# Substitutions in a minibinder against prefoldin subunit 4

The target is prefoldin subunit 4 from Pezizales: MDHTRLLSREDEPSATETTVTRADQDNINLFSSLHSSLSSLEATIEALRTERETYTDASQELELADEDELVSYKLGDAFVDLKVEKVQKLLEKQVERVEEEIEDTEKKIDERRERMDALKKVLYGKFGRSINLDV

The starting binder is: SLEAFDFYLPFELGGGITLIIRITKGMSPDEVEEQLEYIIETNPKQAEKVQKKLDEFKEARRRAQ

All structures and binding effects here are computed predictions, not measurements.

## K25H+K53I

Binder loop residue K25 forms a salt bridge with target E51, while K53 in helix 2 grazes target L75, G76 and D77. The binder bearing K25H+K53I is predicted to underperform the starting design, which serves as the reference until a mutant betters it. No reliable pose emerges, leaving the cause open.

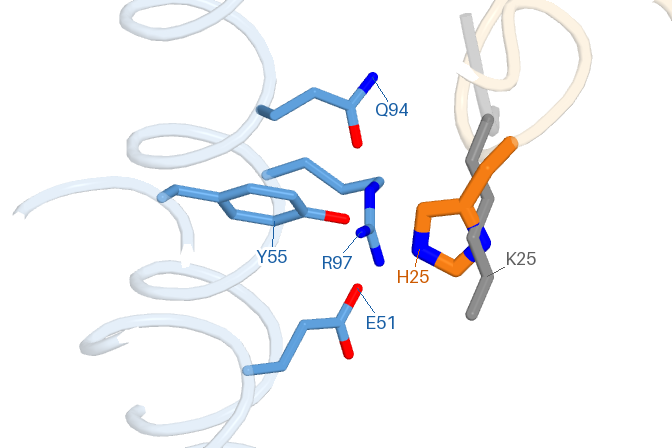
K25H overlaid on the earlier pose, with the old side chain gray, the new one orange, and target E51, Q94 and R97 blue. Throughout, dashed lines are the polar contacts of just the one model drawn; the text follows the consensus of the predictions, so the two can differ.

## P10T+N43Y

Binder P10 in strand 1 brushes target S72, and loop residue N43 lies against target V80, hydrogen-bonding to the D81 backbone. This mutant is expected to bind more loosely. Its placement is uncertain, but tyrosine may be too long to reproduce asparagine's bond.

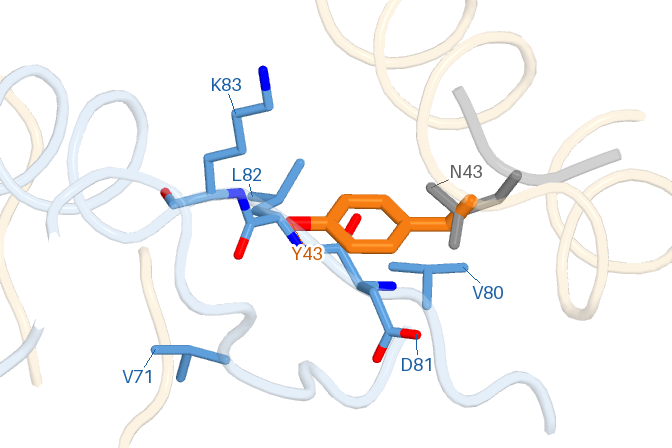
N43Y overlaid on the earlier pose, near target V80 and D81.

## F11I+Q46V

Binder F11 in strand 1 rests on target D57, A58 and E61, and Q46 in helix 2 meets target V80. Per the model, F11I+Q46V probably impairs recognition. Without a dependable pose, neither shortened side chain can be singled out.

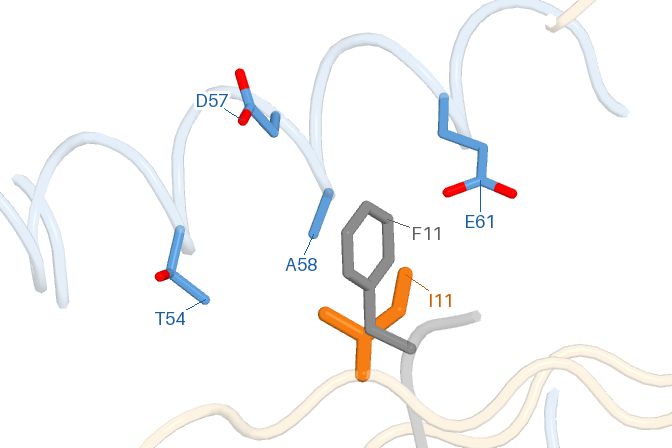
F11I beside target D57, A58 and E61.

## L9M+T42S

Binder L9 in strand 1 nestles among target Y73, V87 and L91, while T42 in helix 1 skims target D81. Should the binder carry L9M+T42S, its predicted affinity falls. The complex is poorly defined, though flexible methionine may fit the hydrophobic patch less well than leucine.

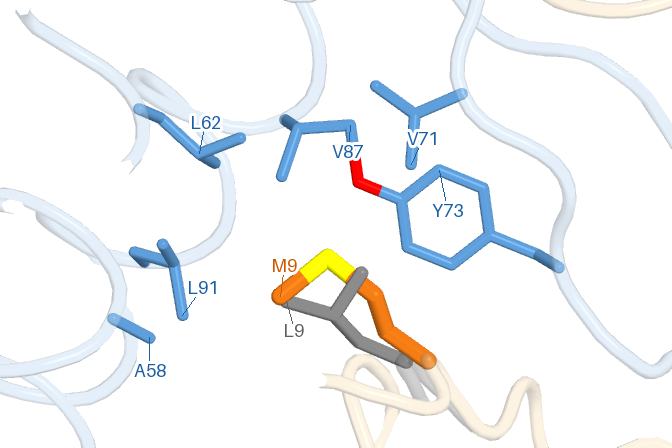
L9M among target Y73, V87 and L91.

## P10E+Q35F

Binder P10 lies at the fringe of target S72, and Q35 in helix 1 hydrogen-bonds to target K86. The mutant's modeled engagement likely intensifies, and it becomes the reference. F35 covers target L82, K86 and L90, whereas E10 only brushes target S72 through K74. Burying nonpolar surface plausibly helps, though removing proline also frees a backbone NH for strand pairing.

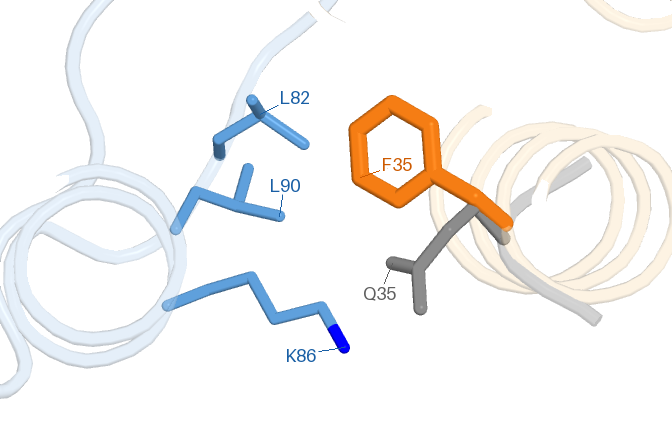
Q35F beside target L82, K86 and L90.

## K25L+Y38P

Binder K25 pairs with target E51, and Y38 in helix 1 leans on target K86. In silico, K25L+Y38P should lower affinity sharply. No trustworthy pose results. Proline may disrupt the helix, and leucine cannot keep the salt bridge.

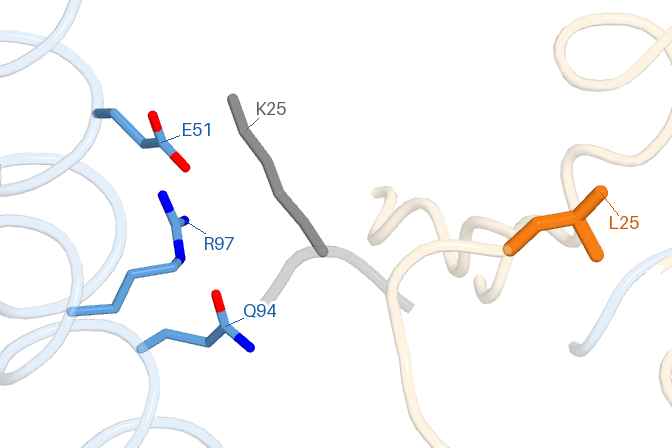
K25L overlaid on the earlier pose, near target E51, Q94 and R97.

## L9F+V50D

Binder L9 now contacts target Y73 and L82, and V50 in helix 2 meets target L75. The binder bearing L9F+V50D is predicted to fall far short of the reference. Its pose is unresolved, but a bulkier ring and a charge beside leucine could both disturb hydrophobic packing.

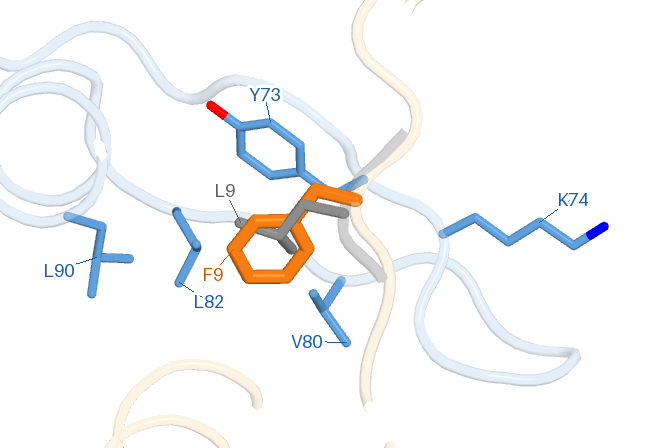
L9F near target Y73, V80 and L82.

## L19F+Q46I

Binder L19 in strand 2 touches target T54 and A58, while Q46 hydrogen-bonds to the target F79 backbone. This mutant is expected to bind more loosely. F19 finds no lasting contact, and I46 lies against target V80. Losing leucine's packing or glutamine's bond could account for the decline.

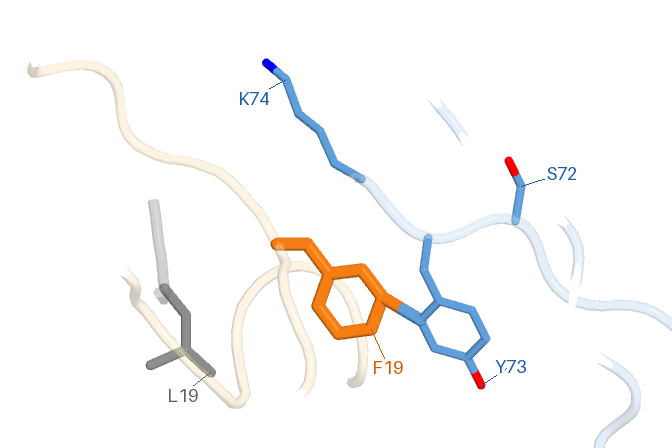
L19F near target S72, Y73 and K74, with the old binder overlaid on the new pose.

## I23M+E31D

Binder loop residue I23 grazes target Q94, and E31 in helix 1 forms a salt bridge with target K93. Per the model, I23M+E31D probably leaves recognition intact, and the reference stays. M23 reaches target L90 and bonds to Q94 through its backbone, while D31 scarcely reaches K93. The changes may cancel.

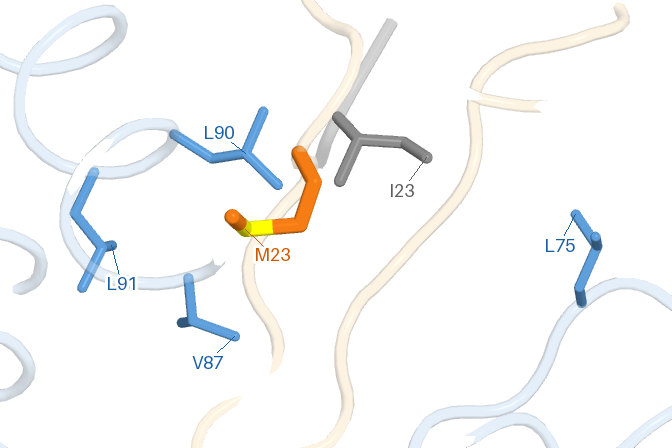
I23M near target L75, V87 and L90.

## F7Y+I23T

Binder loop residue F7 rests on target L75, while I23 lies lightly against target Q94. With F7Y+I23T, predicted affinity holds steady, and neither substitution is kept. Y7 retains L75, and T23 contacts target L90 and hydrogen-bonds to Y73. The new bond may merely repay the cost of removing water from the hydroxyl.

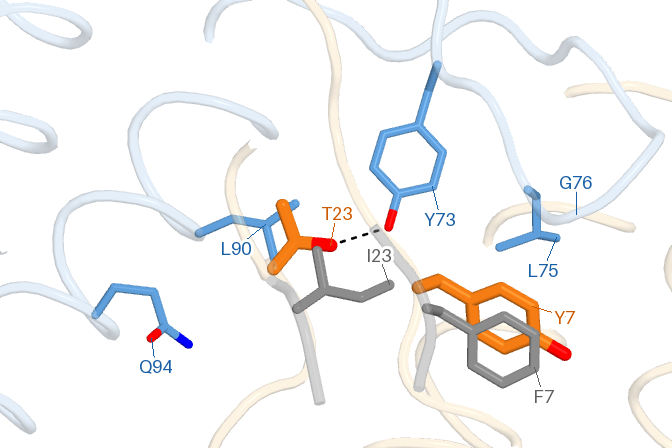
F7Y+I23T beside target Y73, L75 and L90.

## E10K+V50L

Binder E10 skims target S72 through K74, and V50 sits against target L75. The mutant's modeled engagement likely fades. K10 only brushes target Y73, and L50 trades L75 for target V80. Repulsion from K74 or the displaced packing may be responsible.

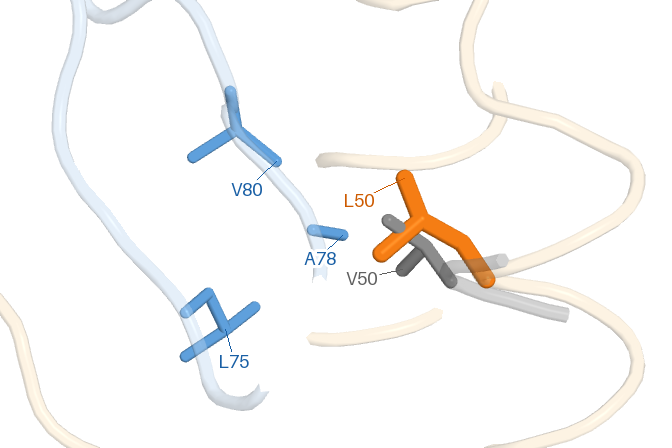
V50L near target L75, A78 and V80.

## F11Q+R22N

Binder F11 contacts target A58, L62 and Y73, while R22 in strand 2 grazes target Q94. In silico, F11Q+R22N should raise affinity greatly, making this the new reference. Q11 keeps Y73, and the N22 backbone hydrogen-bonds to Q94. Binder L9, I21 and M27 gain contacts with target L75, L90 and K93, respectively, although binder K25 loses its salt bridge. Removing two large side chains may let the strands settle more closely.

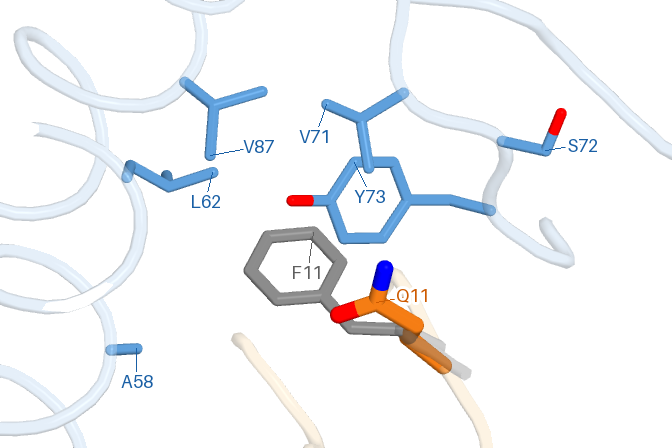
F11Q beside target A58, L62 and Y73.

## V50I+K53I

Binder V50 and K53 both touch target L75, and K53 now pairs with target D77. The binder bearing V50I+K53I is predicted to perform like the reference, which stays. Both isoleucines contact L75, and I50 adds target A78 and V80. Extra packing may offset the lost salt bridge.

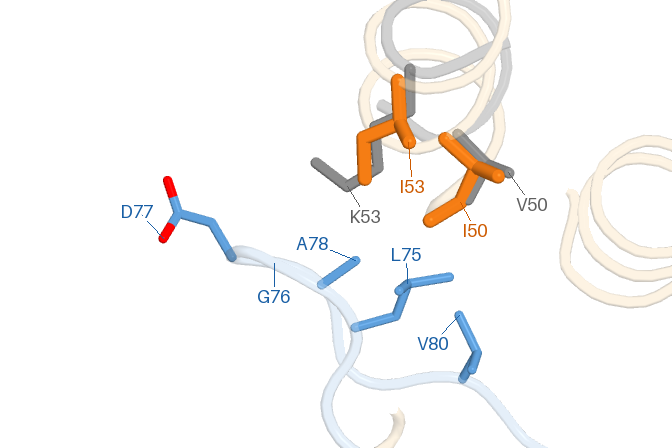
V50I+K53I near target L75, D77, A78 and V80.

## G26K+N43M

Binder loop residue G26 brushes target K93 and R97, while N43 bonds to the target D81 backbone. This mutant is expected to bind far more loosely. It cannot be placed with confidence. Lysine may repel its two basic neighbors, and methionine lacks asparagine's hydrogen-bonding amide.

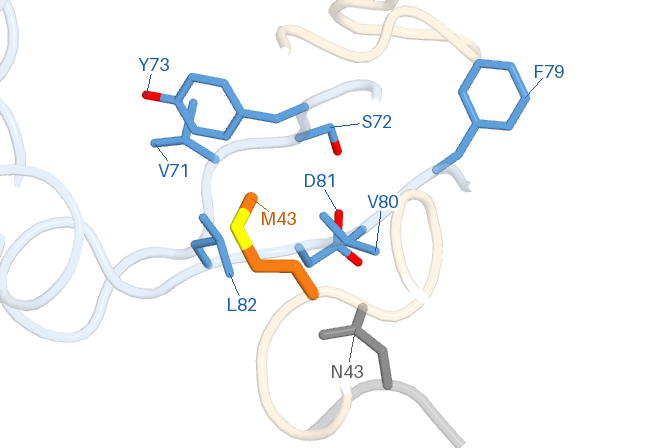
N43M overlaid on the earlier pose, near target V80, D81 and L82.

## G26W+K49H

Binder G26 lies near target K93 and R97, and K49 in helix 2 contacts target D77 and A78. Per the model, G26W+K49H probably impairs recognition severely. Yet W26 spreads over target residues including L48, E51 and R97, and H49 still bonds to D77. Binder L19, I21 and N22 lose contacts, suggesting that the new arrangement unseats strand 2.

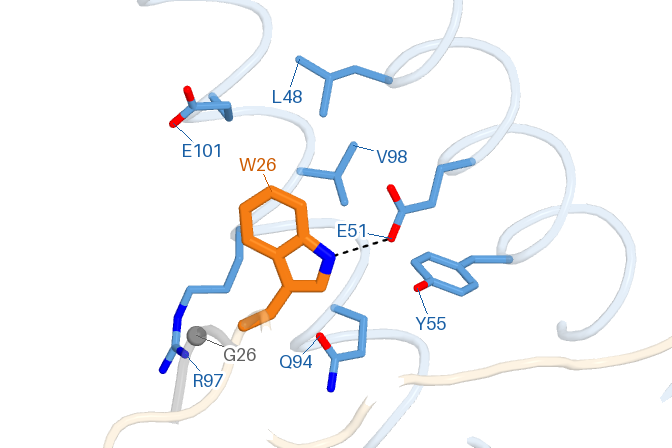
G26W among target L48, E51, Q94 and R97.

## L19F+I39M

Binder L19 touches target A58, and I39 in helix 1 covers target V80 and L82. Should the binder carry L19F+I39M, its computed affinity falls. F19 adds target Y73, while M39 exchanges L82 for target L75. These contacts offer no clear explanation.

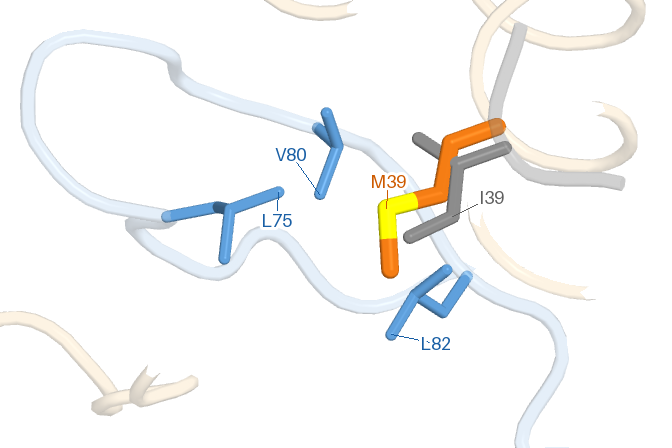
I39M beside target L75, V80 and L82.

## I17M+A60M

Neither binder I17 in strand 2 nor A60 in helix 2 touches the target consistently. The mutant's modeled engagement likely intensifies, and it becomes the reference. Neither methionine makes steady contact either, but binder Q11 gains a hydrogen bond to the target S72 backbone. The benefit is presumably indirect.

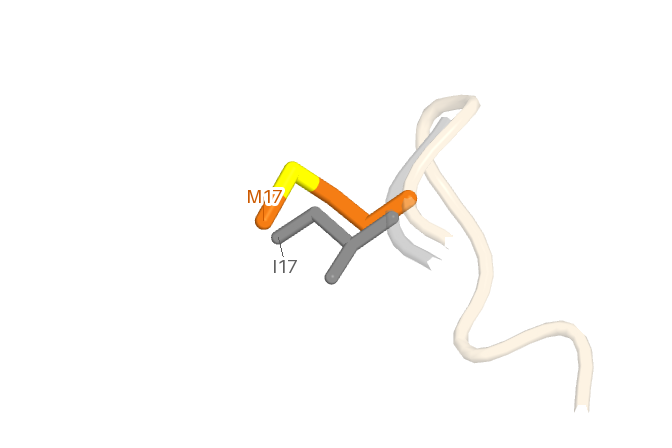
I17M, with no target residue close enough to draw.

## I23T+E31D

Binder I23 now rests on target L90, and E31 pairs with target K93. In silico, I23T+E31D should lower affinity. D31 keeps the salt bridge, but T23 hardly reaches L90, and binder Q11, M27 and V50 lose contacts. Each substitution appears in an earlier neutral mutant, so the combination or the changed surroundings probably matters.

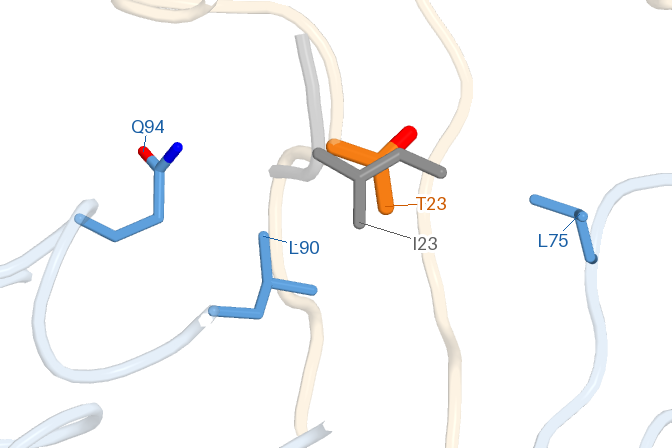
I23T near target L75, L90 and Q94.

## Q11N+I23M

Binder Q11 contacts target Y73 and bonds to the S72 backbone, while I23 meets target L90. The binder bearing Q11N+I23M is predicted to underperform the reference by a wide margin. N11 keeps both interactions, but M23 leaves L90, and binder I21 loses target Y55 and L90. Loosening around strand 2 is a plausible cause.

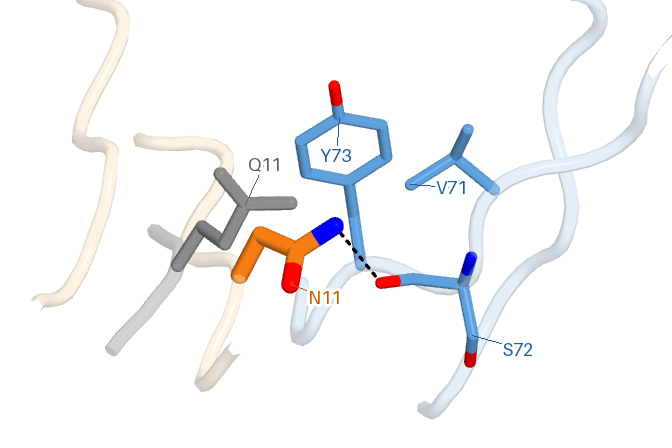
Q11N beside target V71, S72 and Y73.

## What the target asks of a binder

The best design carries P10E+F11Q+I17M+R22N+Q35F+A60M and is predicted to bind far better than the start: SLEAFDFYLEQELGGGMTLIINITKGMSPDEVEEFLEYIIETNPKQAEKVQKKLDEFKEMRRRAQ

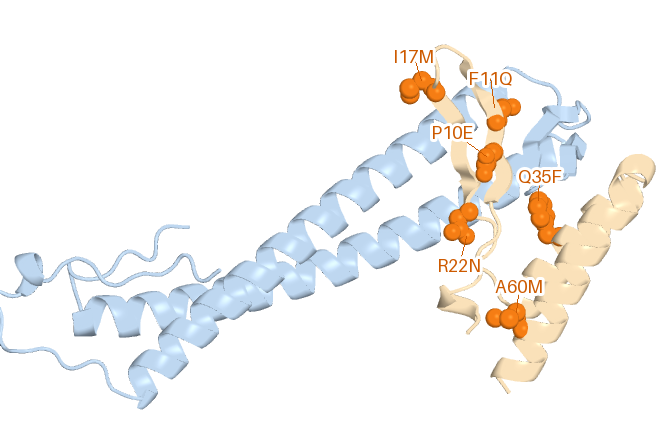
The final complex, with the target pale blue, the binder pale orange and the substituted side chains as orange spheres.

The predictions favor close hydrophobic coverage of target Y73, L75, V80, L82 and L90. The binder supplies it through aliphatic L9, I21, I23, I39 and V50, and aromatic F7, F35 and Y38.

They also favor hydrogen bonds to the target's exposed backbone. Binder E10 pairs its backbone with target K74, while the amides of binder Q11, N43 and Q46 reach target S72, D81 and F79. Binder N22 bonds through its backbone to target Y55 and Q94, and binder E31 and K53 complement the charges of target K93 and D77.

Because substitutions come in pairs, single-position lessons remain inferences. The predictions discourage replacing binder L9, K25, N43 or Q46, enlarging L19 or G26, placing proline at 38, or putting a charge at 50. Position 23 appears less tolerant once its isoleucine rests on target L90. Added contact seems of little value when it pulls strand 2 away from the target.